Biochemist: The target is an ArpU family phage transcriptional regulator from Pediococcus: MDVMTLPKLNEKATGNQVKDFFRREYPRIARLAGKNPTELKSTNIDDMPRAPQYGNHVEDNVIEFSNNQLEYLRVVNAIKGCSMISQQIILYDLIQGYNVGWVSAALKYSPQRYNDLKKYAMNEFADTYEYWSGEDLHVYF

The starting binder is this antibody Fv: VH: QITLKESGPTLVKPTQTLTLTCTVSGFLLTDSGVHWIRQPPGKALEWLGVIPPNGDTHYNAAFMSRLTITKDNSKNQVVLTMNNMDPVDTATYYCARTGYYDNALGYWGQGTLVTVSS VL: DIQMTQSPSSLSASVGDRVTITCKASQDILDDLAWYQQKPGKAPKLLIYDADNRYTGVPDRFSGSGYGTDFTFTISSLQPEDIATYFCQQYLSGPETFGQGTKLEIK

Co-folded model of the target and the binder:
């Protein structure tokens, strides 16, 4: 294994792409799936429709998702693939738009610690979103 | 193209209620919040409040007793209402929204001067 | 409330000069600071966000730096069209607050 070929991640610039995604792309993805982009909450993540599984056996019902519903589910799955703290940051800060002061106080972190956790959360989402969607939000030097 | 435009009366009398409307274009009010900011002549800007996409408005505590911000998503309109106007409330009133990478105010309306006098 | 104090309140410089304006926050605001340009009768124009990032379309001569409480805005080579008032804003927490401004004039 040769890890010397790994590109150097620009974590700040990657975070900016994730912010842009949630401010520009996510609201449209939600609307095209028939969802209000402002209604996603931690409880709603658990209630989201599941994508059909490979080899799905349908005994009573057929569940078909539009391409738009699948794109929305990929975002939801990417969020769920993040740590619990990262999910809360994504939901409150990036999706619902609460300022840093409110979210950091609600999560009981100092603003400095919160800033670090938010940077981690955005980069973690870039990883999970690439896994679920194939879309690459990372930025490299 | 993202635009914001303030409209409403330019002259009100003391004790009257000011109502200003911010009409937006190029984005949906469910995609971005709208801030209200004012600038008294020759003075610093003062942040009044924000109505975020979810509608949970946040106010500057200095004004919250007489300030209401509401919106109609279908009309692309955000409305500022300020009760009990006083000559010290004379200012240019702006609506604004953030950019895509940050919480700084990247898009501003042209502003409307509101004069409060007898 | 977080107070933003700018210095100087006004300054006069020649075309081509390096201009530096400072902004001090009354408490730690991390890098949640913006710099704006405002010309008479016009709305503010965002120049710098998150302390050191140029906003889209902003010329390279404008830059910012700082973290925590002490921030600096620089025009590397002053141009005639840069006559304006410049001010900072913190957006870490509400109420968001603005510096009182620095009026920049050309000698």
């Amino acid at each position: 294994m040769d890890v010397m070929t790994l590109p150097k991640l620009n974590e700040k610039a990657t975070g900016n792409q994730v912010k842009d995604f949630f401010r520009r792309e996510y609201p449209r993805i939600a609307r095209l799936a028939g969802k209000n982009p402002t209604e996603l909450k931690s409880t709603n993540i658990d209630d989201m429709p599941r994508a059909p599984q490979y080899g799905n056996h349908v005994e009573d019902n057929v569940i078909e998702f539009s391409n738009n519903q699948l794109e929305y589910l990929r975002v939801v799955n990417a969020i769920k693939g993040c740590s619990m703290i990262s999910q809360q940051i994504i939901l409150y800060d990036l999706i619902q738009g609460y300022n840093v002061g409110w979210v950091s106080a609600a999560l009981k972190y100092s603003p400095q610690r919160y800033n670090d956790l938010k940077k981690y959360a955005m980069n973690e989402f870039a990883d999970t979103y690439e896994y679920w969607s194939g879309e690459d939000l990372h930025v490299y030097f | 193209q993202i635009t914001l435009k303030e409209s409403g009366p330019t002259l009100v009398k003391p004790t009257q209620t000011l109502t200003l409307t911010c009409t937006v274009s190029g984005f949906l009010l469910t995609d971005s919040g709208v801030h209200w900011i004012r600038q008294p002549p020759g003075k610093a800007l003062e942040w009044l409040g924000v109505i975020p996409p979810n509608g949970d408005t946040h106010y500057n505590a200095a004004f919250m007793s007489r300030l209401t911000i509401t919106k109609d998503n279908s009309k692309n309109q955000v409305v500022l209402t300020m009760n009990n106007m006083d000559p010290v409330d004379t200012a240019t009133y702006y609506c604004a929204r953030t950019g895509y990478y940050d919480n700084a105010l990247g898009y501003w309306g042209q502003g409307t001067l509101v004069t409060v006098s007898s | 409330d977080i107070q933003m104090t700018q210095s100087p309140s006004s300054l006069s410089a020649s075309v081509g000069d390096r201009v530096t304006i400072t902004c001090k926050a009354s408490q730690d605001i991390l890098d949640d600071l913006a710099w704006y340009q405002q010309k008479p009768g016009k709305a503010p124009k965002l120049l710098i966000y998150d302390a050191d990032n140029r906003y889209t379309g902003v010329p390279d001569r404008f830059s910012g730096s700082g973290y925590g409480t002490d921030f600096t805005f620089t025009i590397s080579s002053l141009q005639p069209e840069d006559i304006a008032t410049y001010f900072c804003q913190q957006y870490l927490s509400g109420p968001e607050t603005f510096g009182q401004g620095t009026k920049l004039e050309i000698k």

Structural biologist: All the structures and binding effects we discuss are computed predictions, and none is an experimental finding.

Biochemist: I number each chain sequentially, marking the binder's heavy and light chains H: and L: and leaving target residues bare. What does H:T30G+H:N54Y do?

Structural biologist: In the starting design, our reference, H:T30 grazes R31, P37 and T38, while H:N54 lightly contacts T38, Q96 and Y98. The pair brings a large predicted loss. The variant cannot be placed reliably on the target, so its contacts offer no explanation, and neither mutation can be blamed alone.

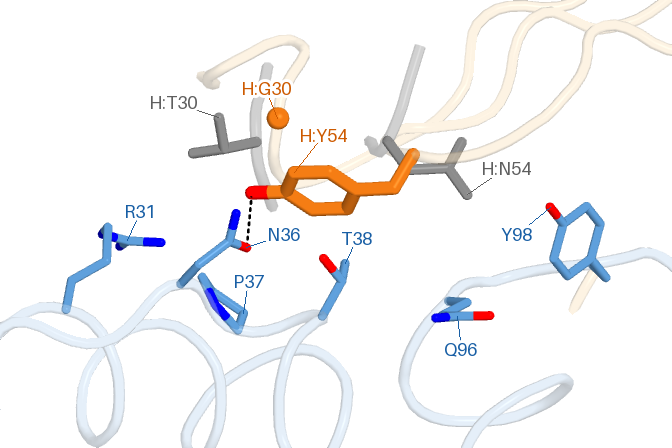
H:T30G and H:N54Y near R31, P37, T38, Q96 and Y98, with old side chains gray, new ones orange and target residues blue. These views use one predicted model apiece and draw its polar contacts as dashes; the text follows the consensus of the predictions, so the two can differ.

Biochemist: What about H:T30W+L:S93Q?

Structural biologist: H:T30 again starts beside R31, P37 and T38, and L:S93, in CDR-L3, just reaches N99 and G101. Predicted binding is far weaker than for the reference, with no dependable binding geometry. Both shrinking and enlarging H:T30 accompany losses, which may mean threonine suits the site, but each variant carries a second mutation.

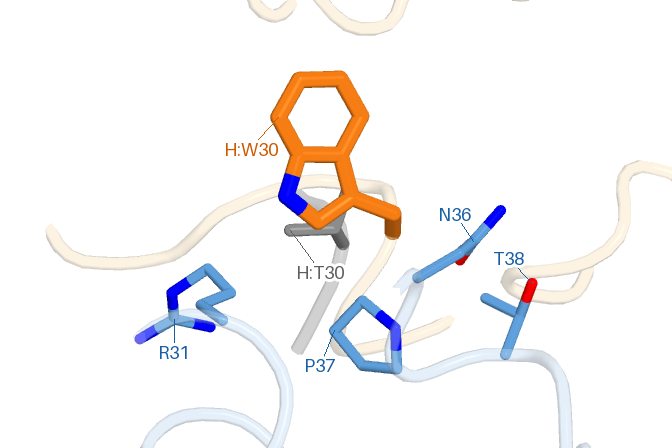
H:T30W beside target residues R31, N36, P37 and T38.

Biochemist: How does H:D31L+H:D102N fare?

Structural biologist: H:D31, in CDR-H1, rests against P27 and forms a salt bridge with R31. H:D102, in CDR-H3, hydrogen-bonds to R23 through its backbone. The calculation strongly disfavors this variant and leaves its position uncertain. Leucine cannot keep the salt bridge, and both mutations remove negative charge near arginines, a plausible cause, though their shares cannot be separated.

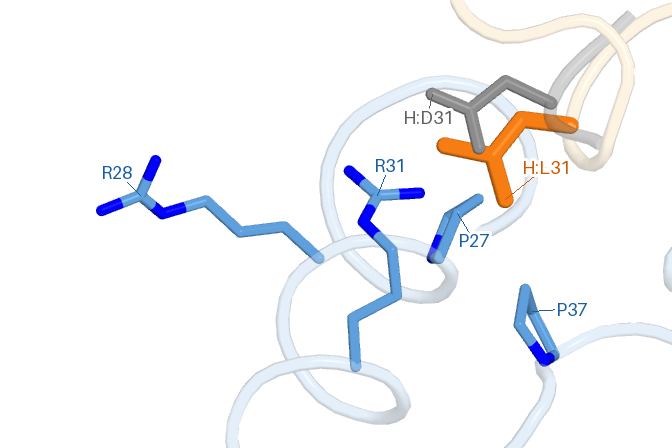
H:D31L with P27, R28, R31 and P37, the variant overlaid on the reference pose.

Biochemist: And H:N103Y by itself?

Structural biologist: This CDR-H3 asparagine makes a hydrogen bond to R23. With tyrosine, the Fv is expected to be a much weaker binder. No trustworthy complex emerges, but I suspect the long aromatic side chain cannot reproduce the bond made by a compact amide.

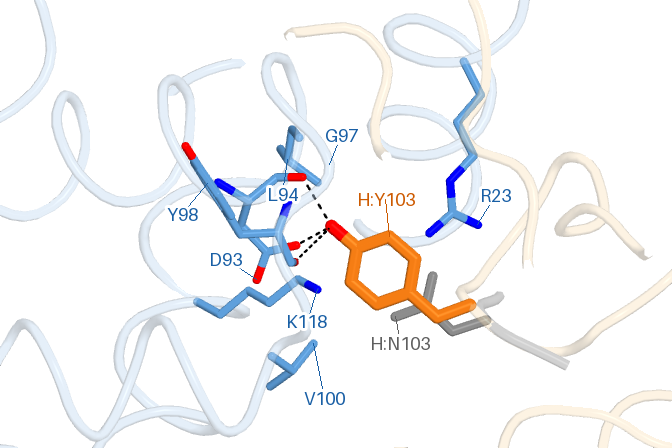
H:N103Y among target residues including R23, L94, G97, Y98 and V100.

Biochemist: What happens with H:Y100D+L:L92F?

Structural biologist: H:Y100 lies against R23 and R24, and its backbone bonds to that of D20. L:L92 nestles against V100 and P111, with a similar backbone hydrogen bond to G101. The modelled interface deteriorates sharply, and the new contacts cannot be read with confidence. Aspartate might complement the arginines' charge, but it gives up the ring's broad surface, while phenylalanine may fit the leucine's site poorly. Either could be responsible.

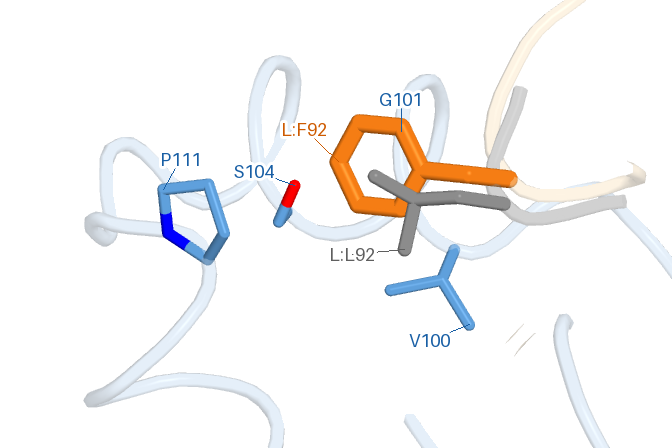
L:L92F next to V100, G101, S104 and P111 of the target.

Biochemist: What does L:L30G do?

Structural biologist: L:L30, in CDR-L1, leans on P111, Q112 and N115. Glycine gives a large predicted loss and no settled pose. Removing the side chain presumably sacrifices that packing, and may also loosen the loop.

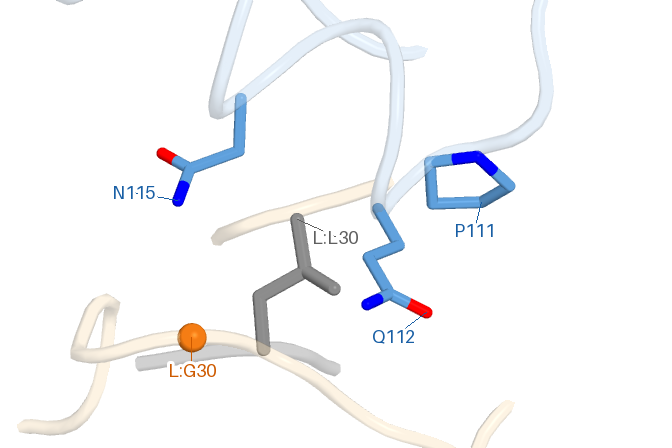
L:L30G facing target residues P111, Q112 and N115.

Biochemist: And L:D52Q?

Structural biologist: That CDR-L2 aspartate forms a salt bridge with K12. Predicted binding is much weaker, and the variant's placement is unreliable. Glutamine is polar but neutral, so the likely cost is the lost attraction to the lysine.

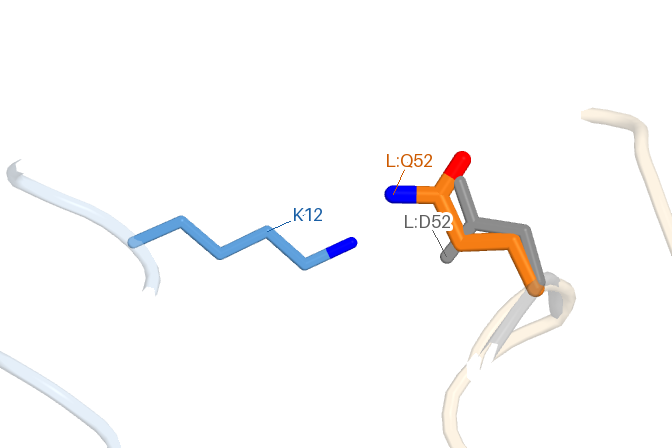
L:D52Q and target K12, with the variant superimposed on the reference pose.

Biochemist: How does L:N53H+L:L92F compare with the reference?

Structural biologist: L:N53 only brushes K12, and L:L92 is the leucine against V100 and P111. The variant is disfavored by the calculation, again without a geometry I can interpret. Both variants containing L:L92F lose ground, which casts suspicion on phenylalanine without isolating its effect.

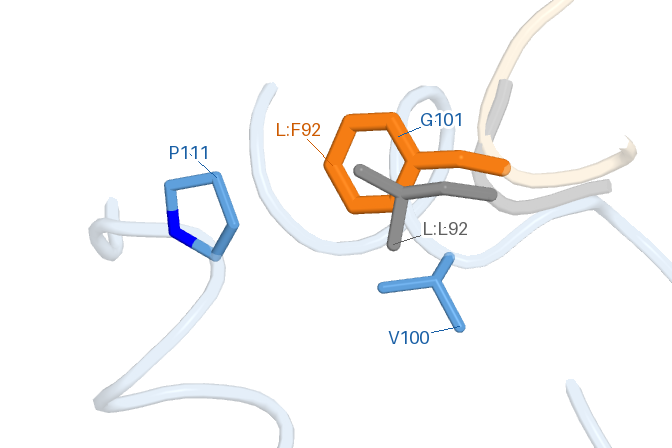
L:L92F with target residues V100, G101 and P111.

Biochemist: What about H:Y100W?

Structural biologist: This replaces the tyrosine lying along R23 and R24 and backbone-bonded to D20. The predicted loss is large, and no convincing arrangement is found. Together with the aspartate variant, it suggests that the site depends on tyrosine's particular size and shape, since keeping an aromatic ring is not enough.

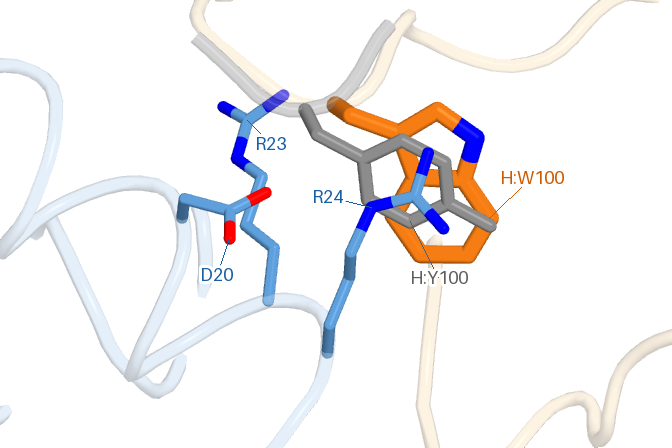
H:Y100W alongside D20, R23 and R24 of the target.

Biochemist: What does L:G94Y do?

Structural biologist: L:G94, in CDR-L3, has only a glancing contact with N99. The modelled interface improves greatly, and this variant becomes the reference. The tyrosine settles against N99 and W102 and hydrogen-bonds to the N99 backbone. Nearby, the backbone of L:L92 gains a hydrogen bond to N99. The ring probably fills space that glycine leaves empty, fastening CDR-L3 to this target loop and the adjoining helix.

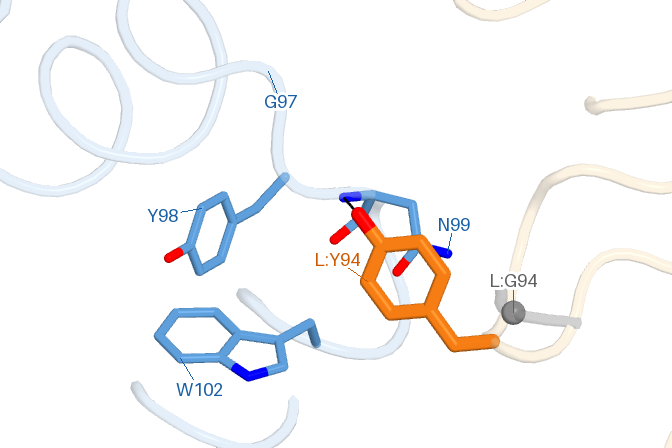
L:G94Y near target residues G97, Y98, N99 and W102.

Biochemist: With L:Y94 in place, what about L:N53G+L:Y91W?

Structural biologist: Both original residues are marginal contacts, L:N53 with K12 and L:Y91 with N99. This variant is expected to be a weaker binder than the new reference. L:G53 has no persistent target contact, and L:W91 bonds to N99 through its backbone. Meanwhile, L:Y94 loses its hydrogen bond to the N99 backbone, and H:T30 loses the packing against T38 that it has in this reference. The Fv may shift on the target, though I cannot say which mutation would cause that.

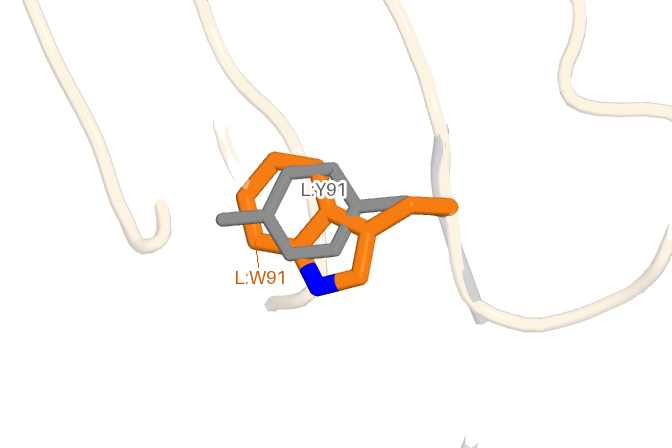
L:Y91W, with no target residue near enough to be drawn.

Biochemist: And L:D32Y?

Structural biologist: L:D32, in CDR-L1, skims V100. Predicted binding is essentially unchanged, so the reference keeps aspartate. The tyrosine does lie against V100 and N115 and hydrogen-bonds to N115. However, H:Y101 loses its packing with N16 and its backbone bond to K19, so the gains and losses may cancel.

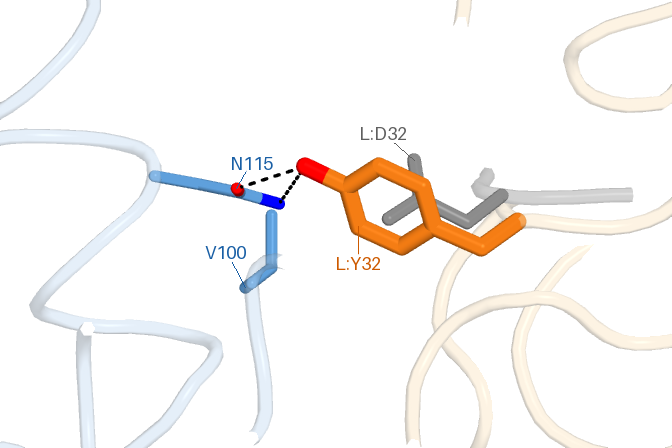
L:D32Y beside target residues V100 and N115.

Biochemist: How does H:P52L fare?

Structural biologist: The proline, in CDR-H2, sits against Y98. Leucine yields a predicted gain and joins L:G94Y in the reference. It contacts both G97 and Y98, and H:D56 now presses against Y98 too, although H:N54 gives up its packing with Q96. A longer, more adaptable hydrophobic side chain seems to cover this target loop better.

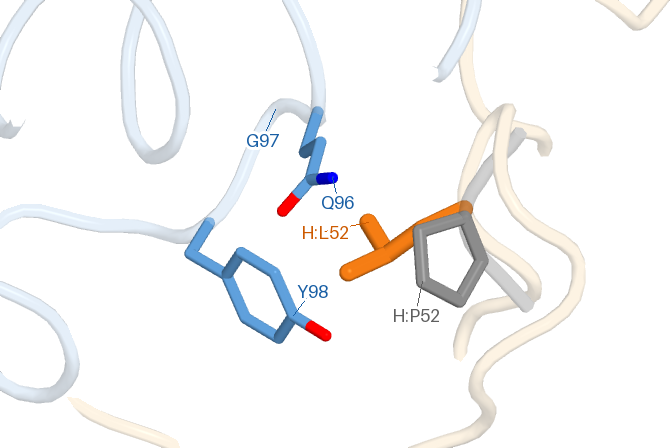
H:P52L with Q96, G97 and Y98 of the target.

Biochemist: What happens with H:H58N+L:D32Y?

Structural biologist: In the current reference, H:H58 of CDR-H2 rests on Y98, and L:D32 still skims V100. The pair is favored by the calculation, and both mutations are carried forward. H:N58 only grazes Y98 and W102, while L:Y32 again meets V100 and N115 and hydrogen-bonds to N115, this time at no cost to H:Y101. The smaller asparagine might let the Fv accommodate the tyrosine better. But L:D32Y alone is neutral on a reference lacking H:P52L, and H:H58N has no variant of its own, so the credit stays with the pair.

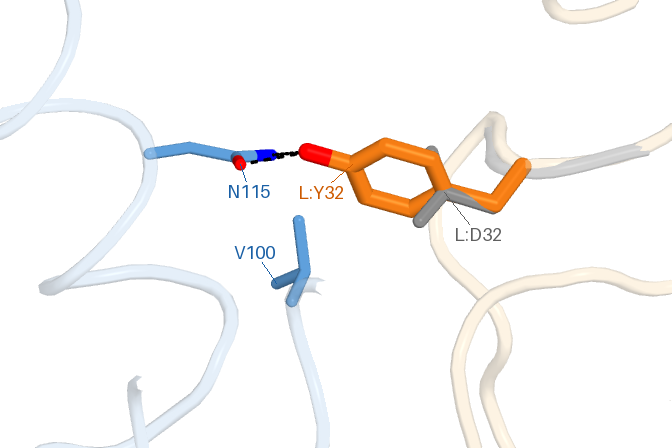
L:D32Y facing V100 and N115 of the target.

Biochemist: And H:N54Y+L:Y94S?

Structural biologist: H:N54 now hydrogen-bonds to Y98, and L:Y94 lies against N99 and W102 while bonding to the N99 backbone. Predicted binding is far weaker, so the reference stands. H:Y54 contacts T38 instead of bonding to Y98. L:S94 hydrogen-bonds to N99 but lacks the ring's packing, and L:L92 loses its backbone bond to N99. Other contacts appear without making up the difference: H:Y100 rests against R23, and salt bridges join L:D50 to K19 and L:D52 to K12. Losing the L:Y94 ring probably matters, given its effect alone, but H:N54Y also features in an earlier large loss and may contribute.

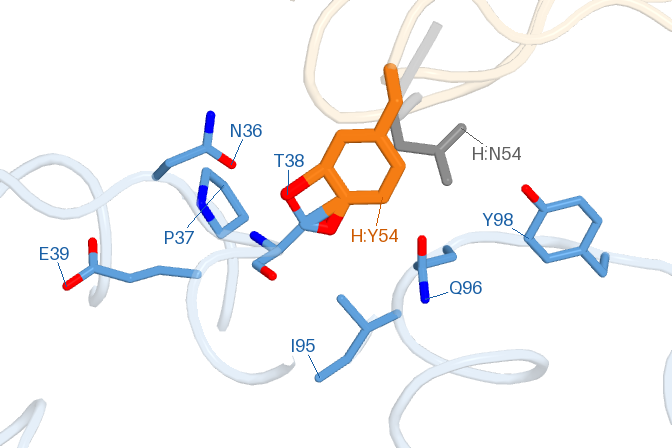
H:N54Y among target residues including P37, T38, Q96 and Y98.

Biochemist: Which design ranks highest overall?

Structural biologist: The one carrying H:P52L+H:H58N+L:D32Y+L:G94Y. It is expected to be a much stronger binder than the start, and its interface is modelled with confidence. Its sequence is: VH: QITLKESGPTLVKPTQTLTLTCTVSGFLLTDSGVHWIRQPPGKALEWLGVILPNGDTNYNAAFMSRLTITKDNSKNQVVLTMNNMDPVDTATYYCARTGYYDNALGYWGQGTLVTVSS VL: DIQMTQSPSSLSASVGDRVTITCKASQDILDYLAWYQQKPGKAPKLLIYDADNRYTGVPDRFSGSGYGTDFTFTISSLQPEDIATYFCQQYLSYPETFGQGTKLEIK

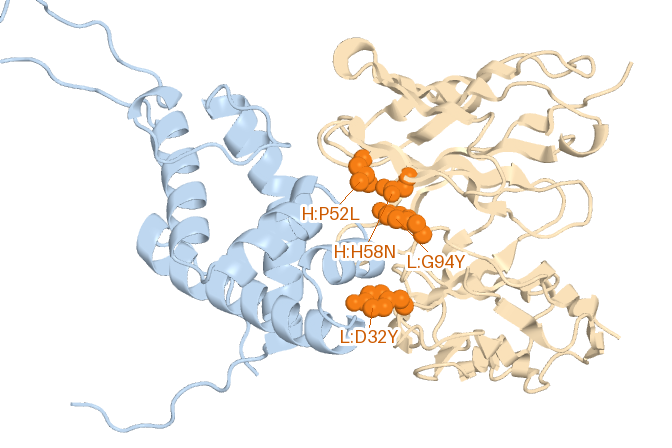
The whole final complex, with the target pale blue, the binder pale orange and the side chains that differ from the start as orange spheres.

Biochemist: So what does this target want from a binder?

Structural biologist: The predictions favor close coverage of the target's G97 to W102 stretch. The clearest preference is for tyrosine at L:94, offering a ring to N99 and W102 and a hydrogen bond to the N99 backbone. Leucine at H:52 suits G97 and Y98, with H:N54 and H:D56 as polar partners for Y98. L:Y32, reaching V100 and N115, is favored in combination with H:N58. Toward P111, the predictions favor keeping the leucines at L:30 and, less certainly, L:92.

Along the target's arginines, they favor tyrosine at H:100 against R24, a compact hydrogen-bonding side chain at H:103 for R23, and a CDR-H3 backbone positioned to bond to R23 as well. An acidic H:31 opposite R31 also looks useful, though that evidence comes from a paired mutation. Aspartate at L:52 is preferred to glutamine in the starting design, even though its salt bridge is absent from the final model.

The changes to avoid, by these predictions, are stripping the side chains from L:30 or L:94, neutralizing those acids, and putting bulkier aromatics at H:100 or H:103. An added contact is not enough in itself, because it can come at the expense of others across the interface.